User: The target is an XRE family transcriptional regulator from Bacillus, possibly a single domain of it.

Target sequence: MMVLDTEKVKALRTQLGFSQSYVAENVGYRNKSIYCNLELGNRQPSITKLVKIAKLLNVNTEEILKESV

Starting nanobody, numbered sequentially: QVQLQESGGGLVQAGGSLRVSCAASGRTSSIDIMAWFRQAPGKEREFLAAMNQYGDTLYGDSVRGRFTISRDYAKNSVDLQLDGLRPEDTAVYYCAAFVRRRSGGTLYYEAYWGQGTQVTVSS

Computed backbone of the complex, before any changes:
């Protein structure tokens, strides 16, 4: 079962110099707090949002997923 | 190693335009993203624009519609056209190159930075 690798997403985002607010707006979340909860592991992205996050980070979607087991 | 050299900064009047250029040398085929940032005194570094290896572009919210990133393949440079400049755009403009690396299966970005070029916008 695949879930967002929140540590990897946070690391890639910060290495590229993107704020959480920038990512939230770029991928279409209503506000920063929705995206913040995604990085905390309190929320999973839809498939559409996952693809946009991966594109923003310039990686394939599999690079930001992990097994939940 | 990648080396970056910015140029094109200077003094310009409000409403004016400048073009800043970032020339890359060294292992340039390894660069996955070229980007522009700026930093004004006492402020945090701000993302302005980026272009990946496929030509896809991204813009920071504060500069969308005023700044345009482009690539000059002949010069192996990534340029940022700064239009509609305002005094608050006064900053050091930094070029960055991001190279994807893998260590022990973990993907990460290694960043290379230029020395920066000063842009000063007078009223």
């Amino acid at each position: 079962m695949m879930v967002l690798d929140t540590e990897k997403v946070k690391a890639l985002r910060t290495q590229l110099g993107f704020s959480q607010s920038y990512v939230a707006e770029n991928v279409g979340y209503r506000n920063k707090s929705i995206y913040c909860n995604l990085e905390l592991g309190n929320r999973q992205p839809s498939i559409t949002k996952l693809v946009k996050i991966a594109k923003l980070l310039n990686v394939n979607t599999e690079e930001i997923l992990k097994e939940s087991v | 190693q990648v080396q970056l050299q910015e140029s094109g900064g200077g003094l310009v009047q409000a409403g004016g335009s400048l073009r800043v250029s970032c020339a890359a040398s060294g292992r340039t085929s390894s660069i996955d993203i070229m980007a522009w940032f700026r930093q004004a005194p006492g402020k945090e570094r701000e993302f302005l624009a980026a272009m990946n290896q496929y030509g896809d572009t991204l813009y920071g919210d504060s500069v969308r519609g005023r700044f345009t990133i482009s690539r000059d393949y002949a010069k192996n440079s990534v340029d940022l056209q700064l239009d509609g400049l305002r005094p608050e755009d006064t900053a050091v403009y930094y070029c960055a190159a991001f190279v994807r690396r893998r260590s022990g299966g973990t993907l990460y970005y290694e960043a290379y930075w230029g020395q920066g070029t000063q842009v000063t916008v007078s009223s």

Advisor: The structures and effects on binding here all come from a model's predictions, not from measurements.

User: Is histidine in place of the binder's Tyr109 likely to make it stickier?

Advisor: No, likely far less sticky. Tyr109, in CDR3, rests against the target's Leu12 and Leu16 and hydrogen-bonds to the backbone of Leu57 and Asn58. Histidine gives no reliable pose, perhaps being too short and polar for both jobs.

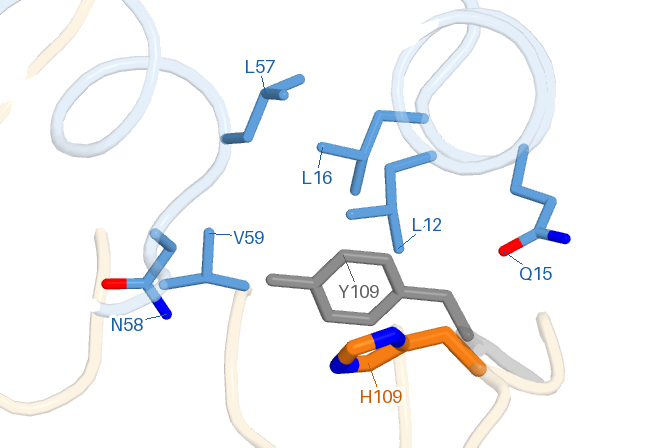
Histidine at 109 overlaid on the earlier pose near Leu12, Leu16 and Asn58, with the old side chain gray, the new orange and target residues blue. Dashes in these pictures mark polar contacts in a single prediction; the description keeps to bonds found in a majority of the models.

User: Does serine in place of Val99 make the binder stick better?

Advisor: No, predicted binding stays roughly level. Neither residue at this CDR3 position keeps steady contact with the target, although the binder's Asp56 loses its salt bridge to the target's Lys55. Valine stays.

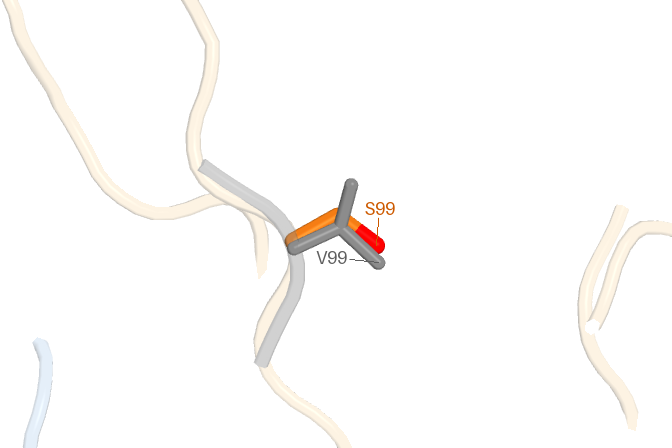
Serine at 99, with no target residue close enough to draw.

User: Does tryptophan in place of Arg100 do anything to binding?

Advisor: Yes, it is predicted to weaken it greatly. This CDR3 arginine hydrogen-bonds to the backbone of the target's Asn58. Tryptophan leaves the pose uncertain; its rigid bulk may not fit where a flexible chain does.

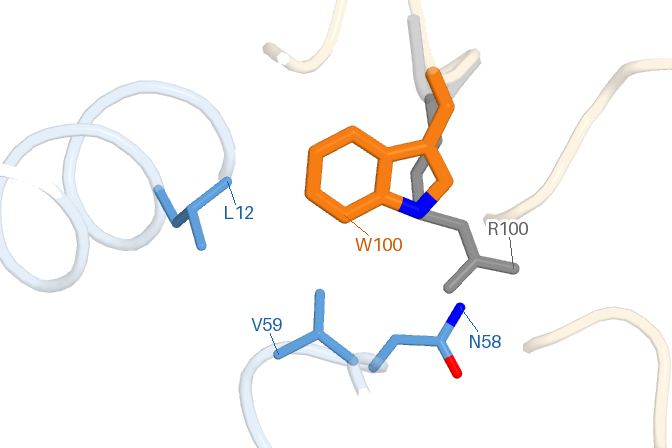
Tryptophan at 100 overlaid on the earlier pose near Asn58 and Val59.

User: Classify the effect of arginines in place of both Thr106 and Tyr109.

Advisor: Predicted binding is sharply decreased, with no dependable pose. Thr106, in CDR3, has no steady contact to lose, so I suspect the charge replacing Tyr109 beside the target's leucines, though the pair cannot establish that.

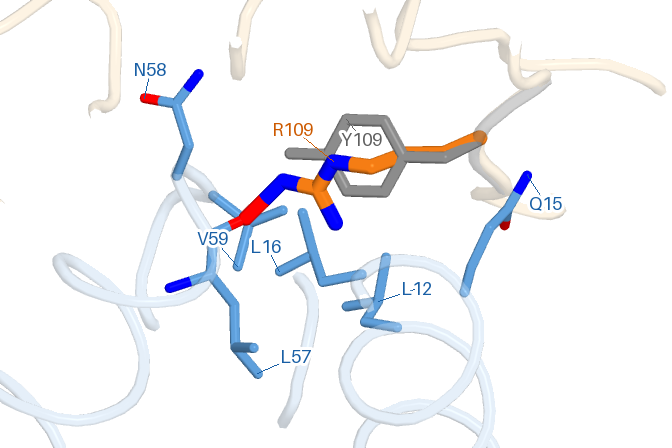
Arginine at 109 near Leu12, Leu16 and Asn58.

User: Are glutamate in place of Asp32 and serine in place of Asn52 likely to make it stickier?

Advisor: No, likely much less sticky. Asp32 in CDR1 only grazes the target's Asn58, while Asn52 in CDR2 hydrogen-bonds to it. No convincing pose emerges. Serine may fall short of that partner, but either change could be responsible.

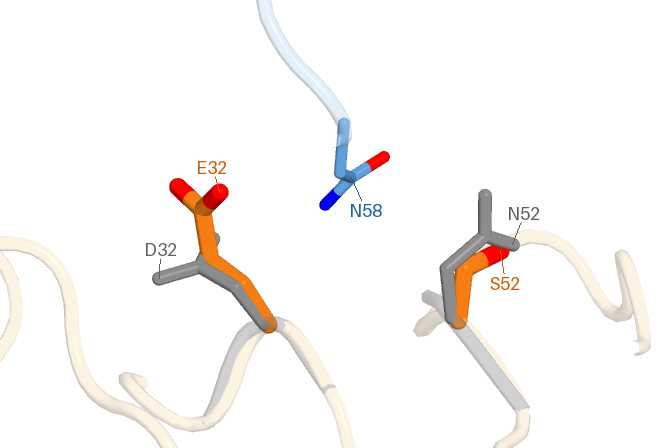
Serine at 52 and glutamate at 32 overlaid on the earlier pose near Asn58.

User: Does lysine in place of Arg100 make it stick better?

Advisor: Yes, it improves predicted binding. Lysine keeps the hydrogen bond to the backbone of the target's Asn58 and also lies against that residue. Its slimmer tip plausibly fits closer while retaining the positive charge. This variant becomes the baseline.

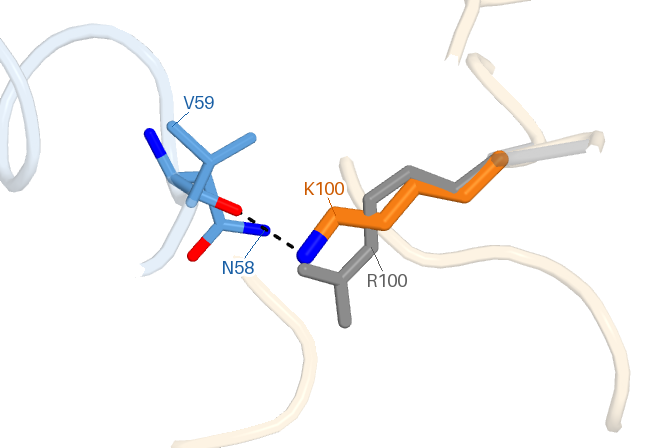
Lysine at 100 beside Asn58 and Val59.

User: Does isoleucine in place of Tyr109 affect binding at all?

Advisor: Yes, it weakens it severely in the prediction, and no pose is trustworthy. Isoleucine could suit the target's leucines, but it lacks tyrosine's flat ring and hydroxyl, which suggests that being hydrophobic is not enough here.

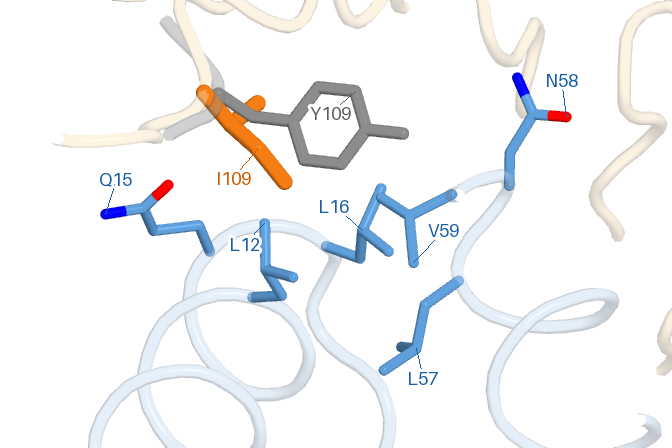
Isoleucine at 109 near Leu12, Leu16 and Leu57.

User: How would you classify glutamate in place of Asn52?

Advisor: Expected binding is greatly decreased. The hydrogen bond to the target's Asn58 disappears, and glutamate only brushes Lys55 and Asn58. It probably pays for bringing a charge to the interface without forming a salt bridge.

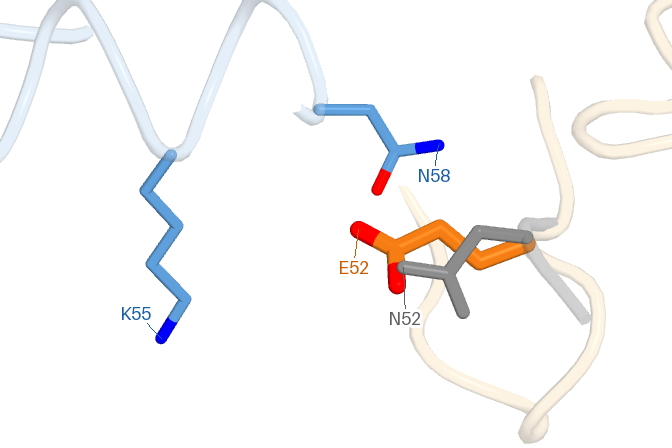
Glutamate at 52 near Lys55 and Asn58.

User: Is methionine in place of Phe98 likely to make it stickier?

Advisor: No, likely less sticky. The CDR3 phenylalanine presses against Leu16 on a target helix, whereas methionine merely skims Gln15 and Leu16. A broad ring seems to cover that leucine better than a flexible chain.

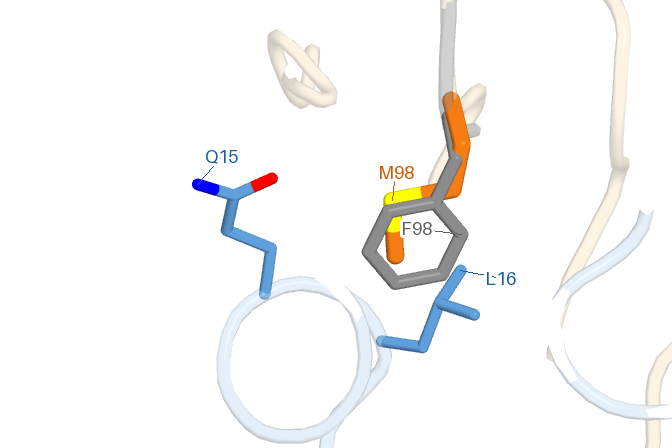
Methionine at 98 near Gln15 and Leu16.

User: Do tyrosines in place of Thr106 and Leu107 make it stick better?

Advisor: No, they make predicted binding far worse. Thr106 just reaches the target's Lys8 in this baseline, while Leu107 nestles against Val59 and Glu63. The variant has no reliable pose. The rings may crowd this part of CDR3, but their effects cannot be separated.

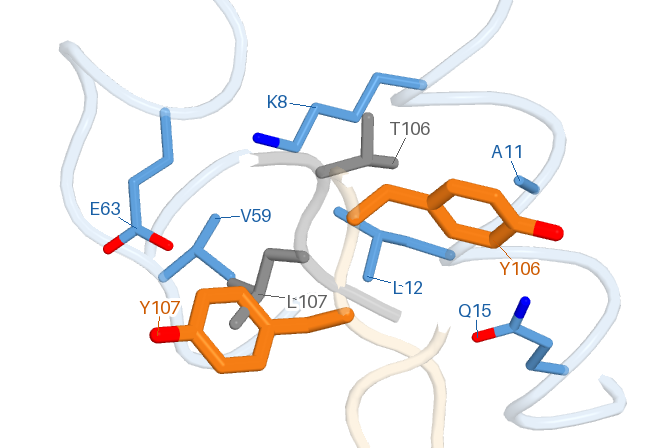
Tyrosines at 106 and 107 near Lys8, Val59 and Glu63.

User: Do arginine in place of Leu58 and tryptophan in place of Arg102 do anything?

Advisor: Yes, they weaken modelled binding. In CDR2, arginine keeps leucine's contact with the target's Leu56 and adds hydrogen bonds to the backbone of Lys55 and Leu56. In CDR3, however, tryptophan gives up Arg102's salt bridge to the target's Glu63, and Lys100 no longer lies against Asn58. Those losses may outweigh the gains.

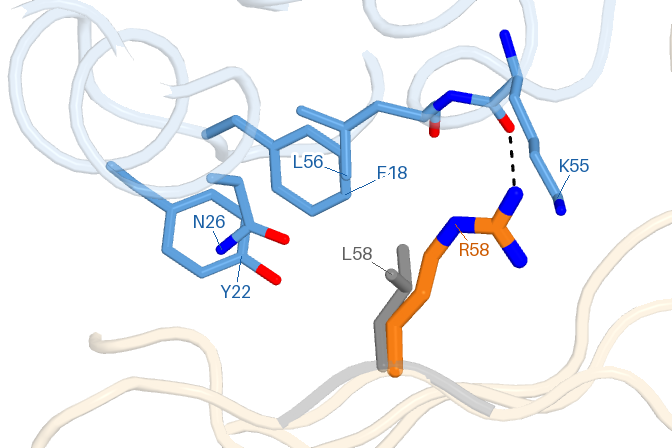
Arginine at 58 near Tyr22, Lys55 and Leu56.

User: Classify valine in place of Leu58 together with methionine in place of Leu107.

Advisor: Predicted binding is heavily decreased, and the pose is unresolved. Valine may be too short to reach the target's Leu56, and methionine may fit Val59 and Glu63 less snugly. Either could explain it.

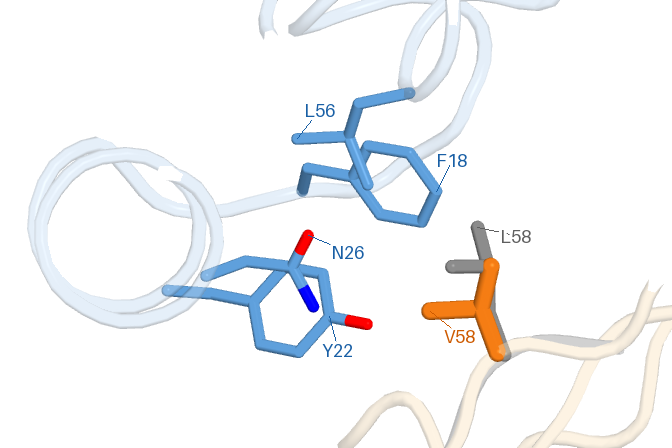
Valine at 58 overlaid on the earlier pose near Phe18, Tyr22 and Leu56.

User: Are phenylalanine in place of Tyr59 and leucine in place of Phe98 likely to make it stickier?

Advisor: No, likely far less sticky, with no credible pose. Tyr59, in CDR2, bonds to the target's Tyr22 through its own backbone, which phenylalanine retains. Losing the ring over the target's Leu16 is thus my stronger suspect, as with methionine, though neither change is isolated.

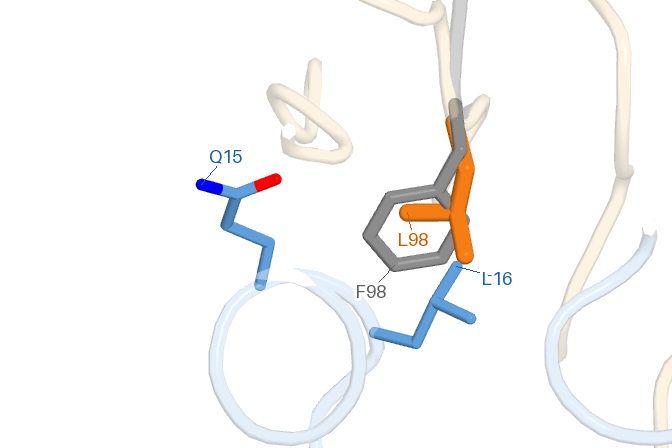
Leucine at 98 overlaid on the earlier pose near Gln15 and Leu16.

User: Does arginine in place of Tyr109, on its own, make it stick better?

Advisor: No, computed binding is much worse, again without a dependable pose. Arginine can donate hydrogen bonds, but its charge probably sits poorly against the target's Leu12 and Leu16. This change could have accounted for the earlier double-arginine result by itself.

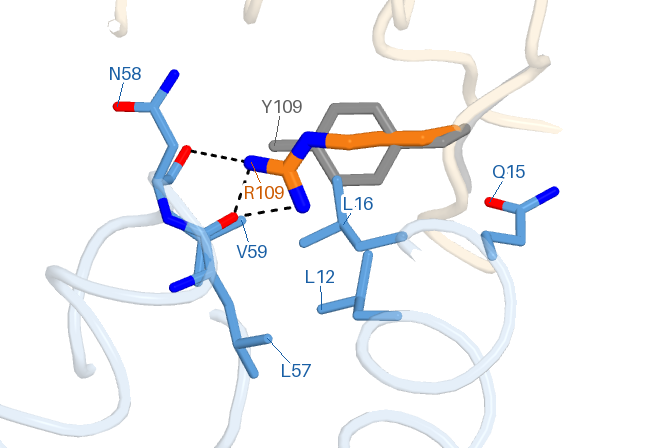
Arginine at 109 near Leu12, Gln15 and Leu16.

User: Do tyrosine in place of Asn52 and glutamine in place of Val99 do anything to binding?

Advisor: Yes, they are predicted to strengthen it. Tyrosine trades the hydrogen bond to the target's Asn58 for one to the backbone of Leu56, and rests against Asn58 instead. The binder's Leu58 gains contact with Tyr22, while Lys100 loses its packing on Asn58. Gln99 makes no steady contact, so tyrosine is the likelier cause, though untested alone. Both enter the baseline.

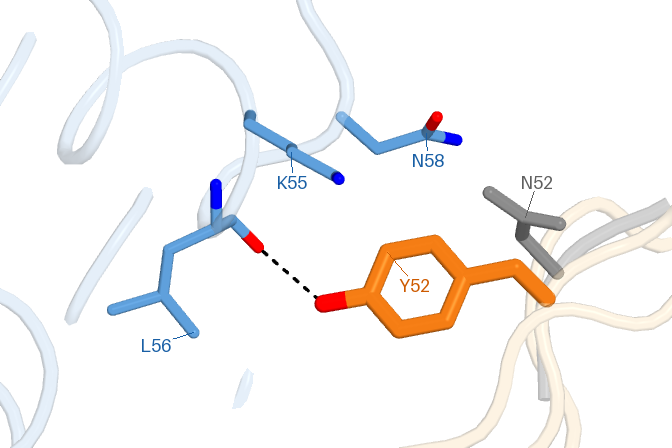
Tyrosine at 52 beside Lys55, Leu56 and Asn58.

User: Classify tyrosine in place of Leu107 with glycine in place of Tyr108.

Advisor: Modelled binding is greatly decreased. The new tyrosine touches the target's Glu63 and bonds through its backbone to Lys8, but the Val59 contact goes, as does Arg102's salt bridge to Glu63. Position 108 only skims the target either way, though glycine may loosen CDR3. Both changes could contribute.

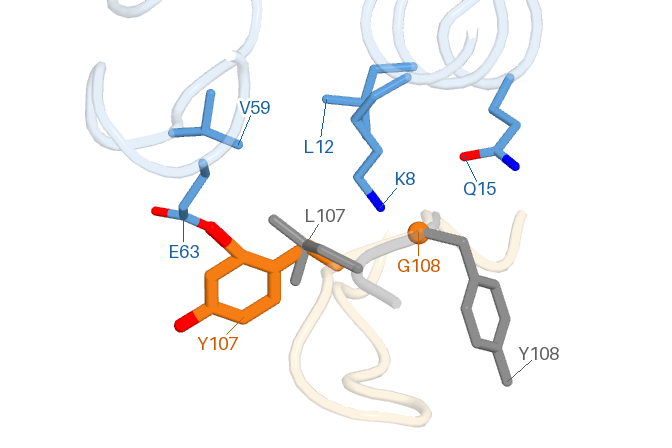
Tyrosine at 107 and glycine at 108 near Lys8, Leu12, Val59 and Glu63.

User: Is phenylalanine in place of Leu58 likely to make it stickier?

Advisor: Yes, likely stickier. Leucine touches the target's Phe18, Tyr22 and Leu56; phenylalanine instead lies against Asn26, Lys55 and Leu56, and the binder's Tyr52 now packs against Leu56 too. The rings plausibly cover this helical surface more fully together. The change is kept.

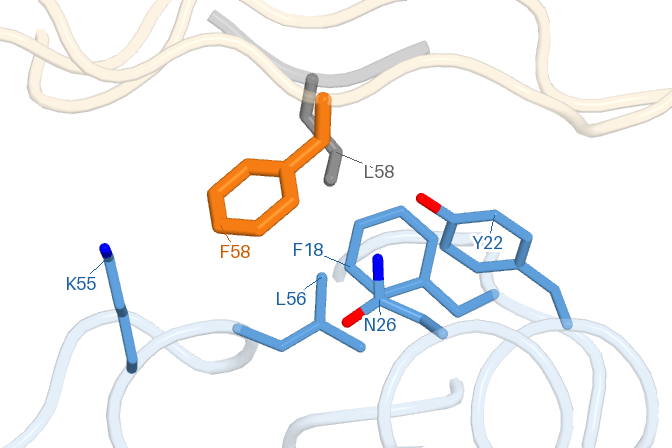
Phenylalanine at 58 near Asn26, Lys55 and Leu56.

User: Which design is best overall?

Advisor: That last variant, which combines Tyr52, Phe58, Gln99 and Lys100. It is predicted to bind far better than the starting nanobody, with a confidently modelled interface in which Lys100 again rests against the target's Asn58.

Final sequence: QVQLQESGGGLVQAGGSLRVSCAASGRTSSIDIMAWFRQAPGKEREFLAAMYQYGDTFYGDSVRGRFTISRDYAKNSVDLQLDGLRPEDTAVYYCAAFQKRRSGGTLYYEAYWGQGTQVTVSS

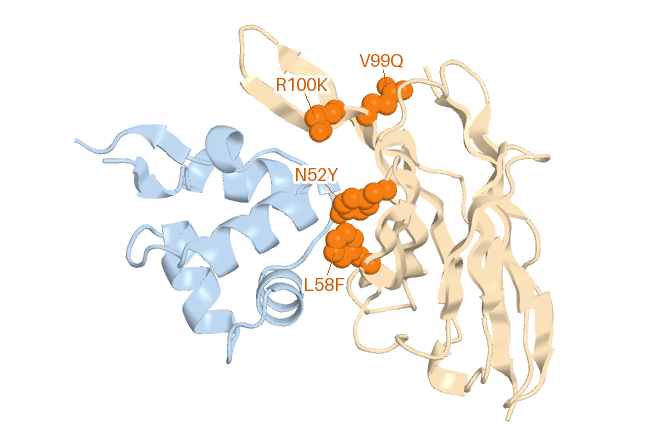
The final complex, with the target pale blue, the binder pale orange and the changed side chains as orange spheres.

User: What does this target want from a binder?

Advisor: The predictions favor aromatic rings over its leucines, with hydrogen bonds to the backbone nearby. That means Tyr109 against the target's Leu12 and Leu16, bonding to Leu57; Phe98 against Leu16; and Tyr52 and Phe58 around Leu56. They also favor slim, positive Lys100 at the target's Asn58. Arg102 opposite Glu63 and Leu107 against Val59 look worth keeping, though they change only in pairs.

The binder's Ile33, Phe37 and Phe47 add contacts with the target's Leu16, Gly17, Phe18 and Tyr22, but are never varied. Position 99 appears tolerant.

The predictions argue against replacing Tyr109, removing the ring at 98, or placing tryptophan at 100 or glutamate at 52. Less certainly, they disfavor shortening residue 58, putting tyrosine at 107 or giving up the salt bridge to Glu63.